# Substitutions in a minibinder against a helix-turn-helix regulator

The target was a helix-turn-helix transcriptional regulator from Synechococcales, or possibly one domain of it.

Target sequence: MPSLLPSLVTSPTELVSTAERVSPAEQRVLEHLRQGLSNKAIAAVLVLSHRTVESHVSSLLAKTGCGNRSQLLLWALGER

Starting binder: PNSEEEMREMIEEFLELLENFAEFLLQEGRSERAERALFNLIRNEIDDIREEFGNLEIFDEVEDIMERLERGEDDESVARALLRVVRANR

Nothing was tested at the bench: all structures and effects on binding were computed.

1. If A37R, N44Q and E51R were made, binding would probably be severely compromised. Binder Arg37 reached the backbone of target Arg34, but the longer Gln44 lost Asn44's hydrogen bond to the target's Gly36 backbone. Reversing the charge at 51 removed a salt bridge to target Lys40, which binder Glu52 took over. Binder Leu41 also lost contact with target Leu73, perhaps crowded by the arginine at 37. The starting design remained the baseline.

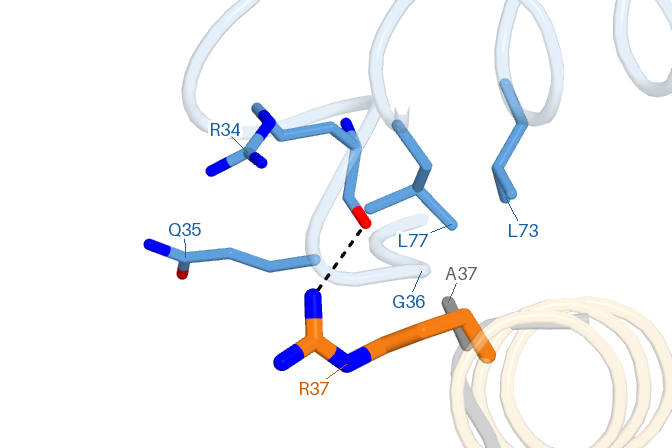
A37R near target Arg34, Gln35, Leu73 and Leu77, with the old side chain gray, the new one orange and target residues blue. Throughout, dashed lines are the polar contacts of just the one model drawn; the text follows the consensus of the predictions, so the two can differ.

2. The candidate containing N20Q, S31R and D48S bound far more loosely in the prediction and was dropped. Binder Gln20 still hydrogen-bonded to target Ser70, though no longer to Asn68, and Arg31 turned a hydrogen bond with target Glu79 into a salt bridge. Ser48 kept the bond to target Ser38 but gave up Asp48's contact with Lys40. Removing a negative charge beside that lysine may have contributed.

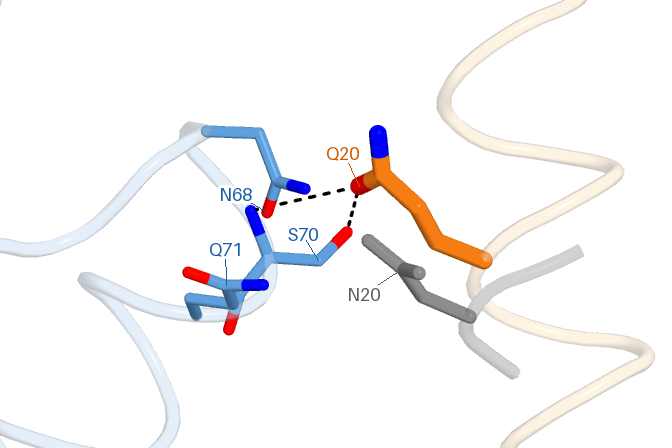
N20Q beside target Asn68, Ser70 and Gln71.

3. On this prediction, N20S, E45N and D48A would make binding much weaker. Binder Ser20 held target Asn68 but not Ser70, neutral Asn45 lost the salt bridge to target Arg69, and Ala48 could not hydrogen-bond to target Ser38. The binder shifted, with its Ala37 and Leu38 leaving target Leu73. The lost polar links had probably helped position it. The baseline stood.

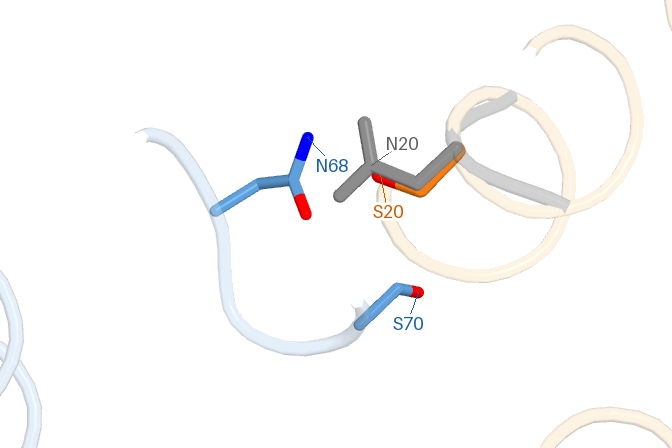
N20S near target Asn68 and Ser70, with the old binder superimposed on the new pose.

4. F24R and A37S strengthened predicted binding. Like the phenylalanine before it, binder Arg24 lay against target Leu74, and it added a salt bridge to Glu79. Ser37 kept alanine's contact with target Leu73 while hydrogen-bonding to the Arg34 backbone. Elsewhere, binder Glu13 paired with target Arg69, and binder Asn40 bonded to the target's Gln35 backbone. Both substitutions added polar contacts without giving up packing, a plausible source of the gain. This candidate became the baseline.

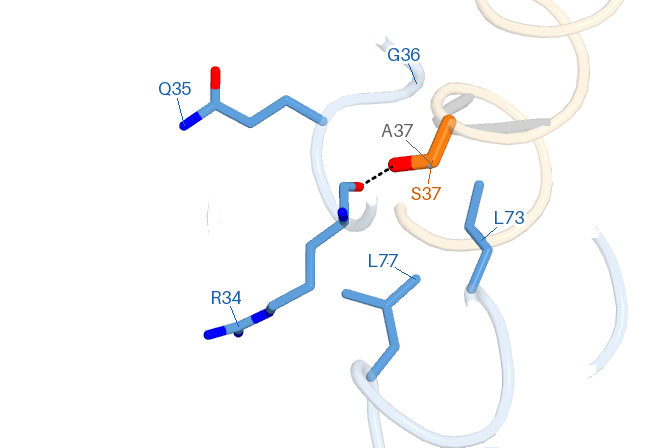
A37S among target Arg34, Gln35, Gly36, Leu73 and Leu77.

5. The model suggested that L41F and E45Y left affinity far lower than before. Binder Leu41 had nestled against target Gly36 and Leu73, and Glu45 had paired with target Arg69. The candidate could not be placed reliably, so its contacts were unknown. Two aromatic rings may have been too bulky here, and tyrosine lacked the charge for a salt bridge. Neither was kept.

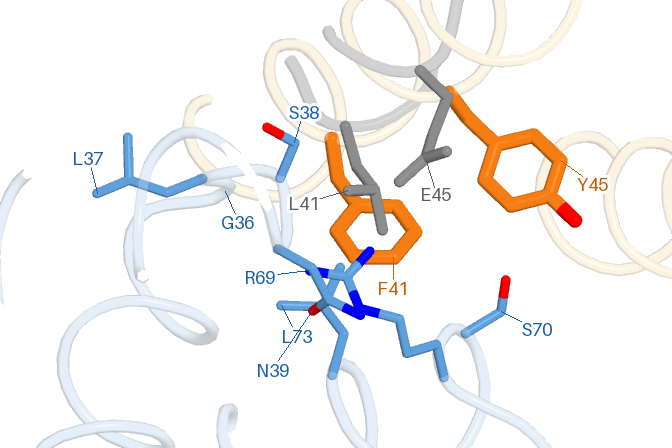
L41F and E45Y near target Gly36, Arg69, Ser70 and Leu73.

6. If L17K and E51S were introduced, binding would probably suffer badly. Binder Leu17 had only grazed target Ser70, whereas Glu51 had formed a salt bridge with target Lys40. Again no trustworthy arrangement emerged. Serine could not supply that bridge, and a lysine near target Arg69 might have been repelled. The baseline was unchanged.

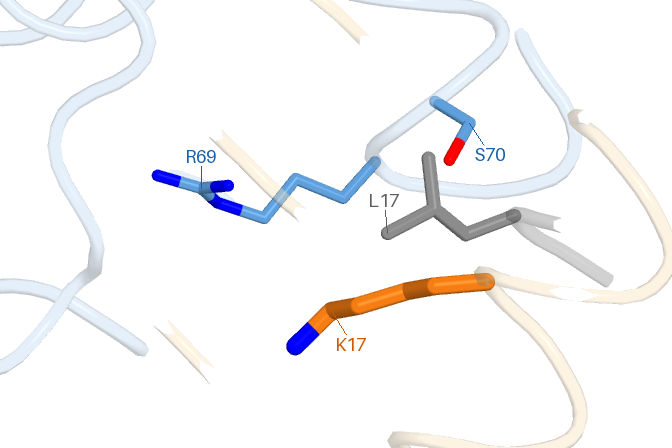
L17K near target Arg69 and Ser70.

7. The sequence containing E16D, L17A and R24Y was predicted to bind more tightly. Binder Tyr24 traded the salt bridge with target Glu79 for a hydrogen bond and rested against both Glu79 and Leu74. The shorter residues at 16 and 17 still only brushed the target around Ser70, but binder Leu41 now packed against that serine. Trimming the first helix may have allowed a closer fit, although the ring could equally have helped. All three were carried forward.

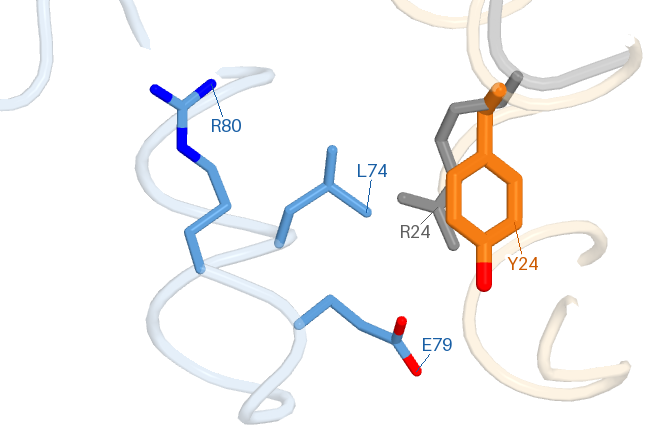
R24Y beside target Leu74, Glu79 and Arg80.

8. By this calculation, D16L and N44T would make binding weaker. Binder Leu16 stayed as marginal as the aspartate, and Thr44 hydrogen-bonded to the target backbone at Ser38 as well as Gly36. However, binder Asn20 lost its bond to target Ser70, and Tyr24 its packing against target Glu79. Those losses may have outweighed the extra bond. The candidate was set aside.

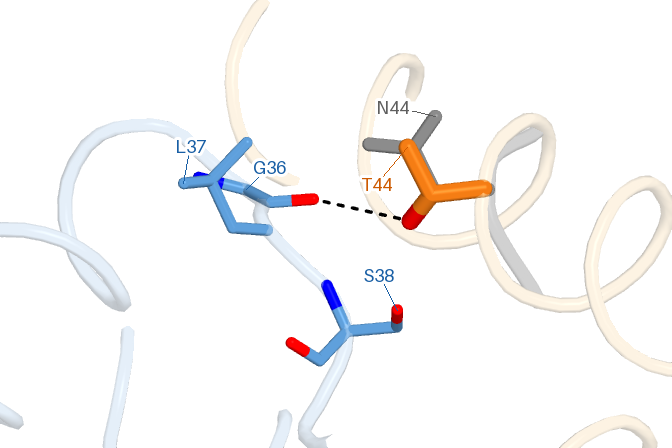
N44T beside target Gly36, Leu37 and Ser38.

9. E13D, D16E and N40F sharply weakened modelled binding. Binder Asp13 lost a faint contact with target Arg69, while Glu16 reached target Asn68. Phe40 lay on target Gly36 but could not reproduce Asn40's hydrogen bond to the Gln35 backbone, possibly a poor exchange at a polar site. Binder Asn20 and Tyr24 lost the same contacts as in the previous candidate. The baseline was retained.

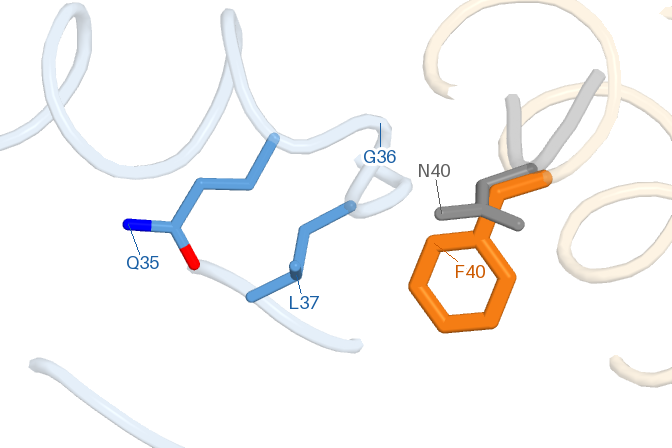
N40F beside target Gln35, Gly36 and Leu37.

10. The model suggested that N20Y and N40H lowered affinity. Binder Tyr20 replaced hydrogen bonds to target Asn68 and Ser70 with packing that extended to Gln71 and Leu74. Neighboring binder Tyr24 came away from target Glu79, perhaps displaced by the new ring, and His40 lost the bond to the target's Gln35 backbone. Neither substitution was adopted.

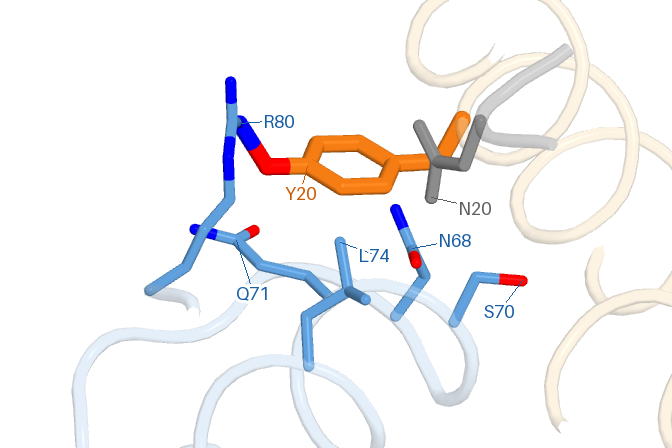
N20Y among target Asn68, Ser70, Gln71 and Leu74.

11. If N20A and Y24L were made, binding would probably improve. Binder Ala20 gave up the hydrogen bonds to target Asn68 and Ser70, and Leu24 kept no lasting contact with the target. Binder Leu38 and Leu41 also left Ser70. In exchange, binder Asp16 settled against Asn68 and the backbone of Ala17 hydrogen-bonded to Ser70. Smaller side chains may have let the first helix sit closer, but the contacts did not fully explain the gain. This became the baseline.

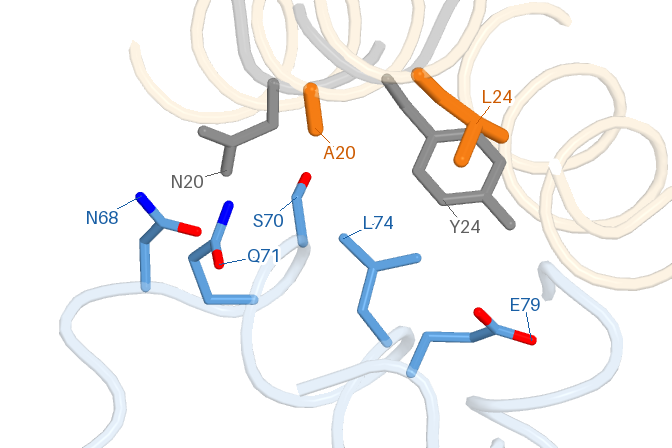
N20A and Y24L near target Asn68, Ser70, Leu74 and Glu79.

12. The candidate containing I46T, D47S and N55D bound with about the same predicted tightness. These positions, in the binder's second helix and the following loop, had no steady contact with the target before or after. The baseline stayed.

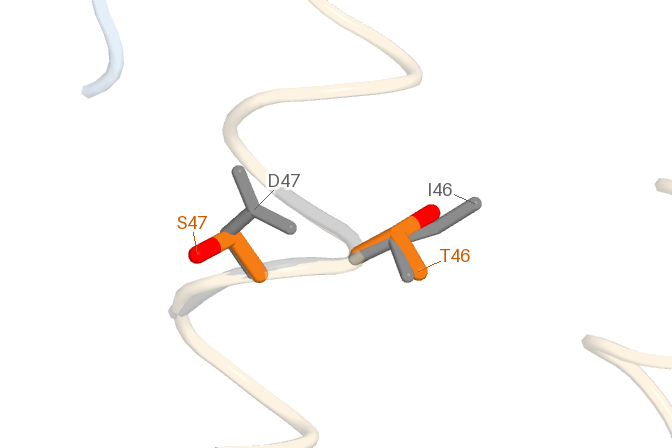
I46T and D47S, with no target residue close enough to show.

13. On this prediction, E63D and A81K would make binding little different. They lay in the binder's third and fourth helices, where neither old nor new side chains engaged the target. They were not kept.

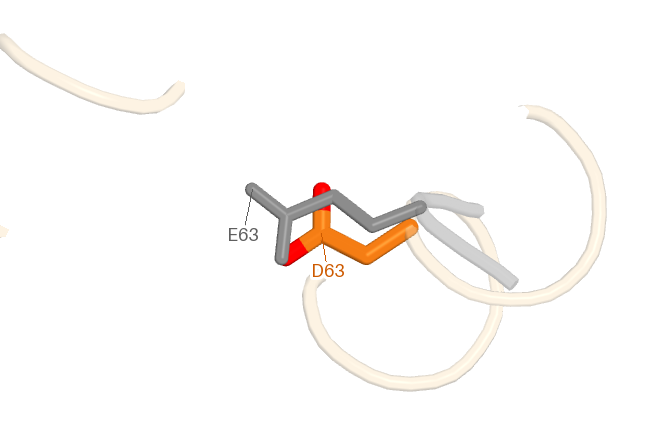
E63D, with no target residue nearby.

14. M7L, D75N and V86I left computed binding essentially unchanged. These conservative substitutions in the binder's first and fourth helices were also outside the interface, and the baseline stood.

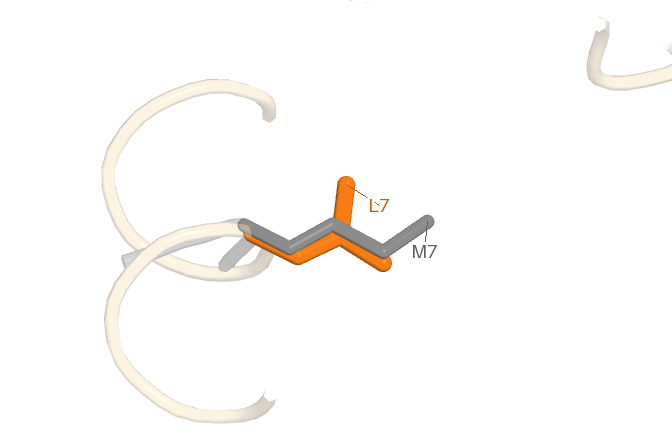
M7L, too far from the target for any of its residues to appear.

15. The model suggested that N40S, L41R and E52Q left affinity much lower. Binder Ser40 lost the bond to the target's Gln35 backbone. Arg41 kept leucine's contacts and added hydrogen bonds to target Asn39 and the Leu37 backbone, while Gln52 bonded to target Lys40. Yet the binder moved, breaking its Asp16 and Ala17 contacts with target Asn68 and Ser70. The new bonds apparently came with a poorer overall fit, and the candidate was dropped.

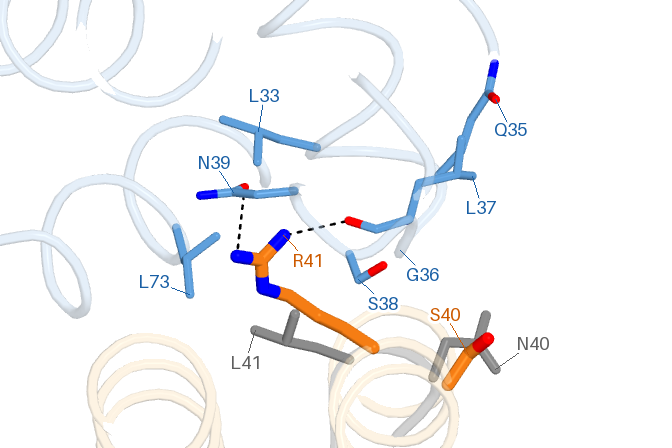
L41R and N40S near target Gln35, Gly36, Leu37, Asn39 and Leu73.

16. If S37L and L41V were introduced, binding would probably be greatly compromised. Binder Leu37 packed more widely but lost the hydrogen bond to the target's Arg34 backbone. The shorter Val41 lost both target Leu73 and the backbone-to-backbone bond with Gly36. Binder Asn44 and Glu45 also let go of target Gly36 and Arg69, suggesting that the second helix no longer sat properly. Neither substitution was kept.

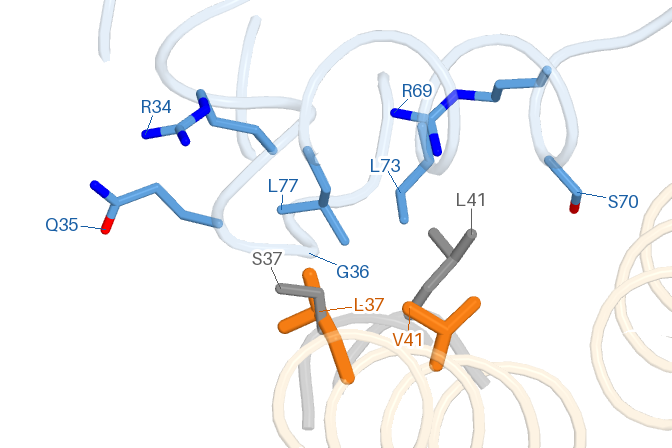
S37L and L41V near target Arg34, Gly36, Arg69, Leu73 and Leu77.

Candidate 11 was the best overall, carrying E16D, L17A, N20A, F24L and A37S relative to the start. Its predicted binding was far better, and its interface was modelled with confidence.

Final binder: PNSEEEMREMIEEFLDALEAFAELLLQEGRSERAERSLFNLIRNEIDDIREEFGNLEIFDEVEDIMERLERGEDDESVARALLRVVRANR

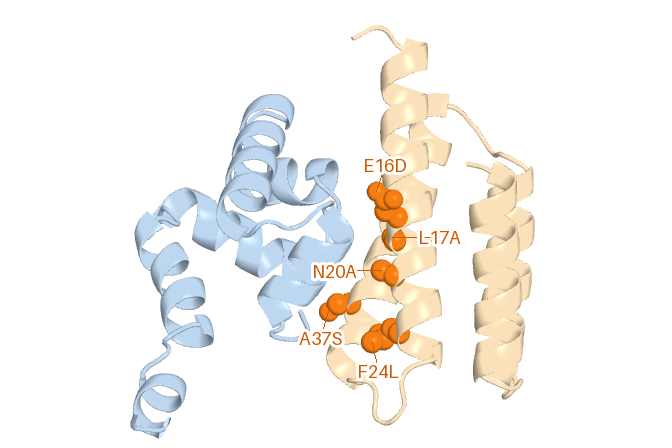
The final complex, with the target pale blue, the binder pale orange and side chains that differ from the start as orange spheres.

The predictions favored a binder whose second helix carried most of the interface: Leu38 against target Leu73 and Leu74, and Leu41 against Gly36 and Leu73. Small polar side chains at binder positions 37, 40 and 44 (Ser, Asn and Asn) bonded to the target backbone from Arg34 to Gly36. Acidic binder Glu45 and Asp48 suited target Arg69 and the Ser38/Lys40 site, while binder Ser31 and Ala34 met target Glu79. On the first helix, compact Asp16, Ala17 and Ala20 were favored near target Asn68 and Ser70, and position 24 needed no direct contact.

The predictions argued against large residues at binder positions 20 and 37, replacing Leu41 or Asn40, and removing the charges at 45 and 48. Because substitutions always came in groups, these single-position preferences remained inferences. Added contacts did not reliably improve predicted binding, and substitutions away from the interface made little difference.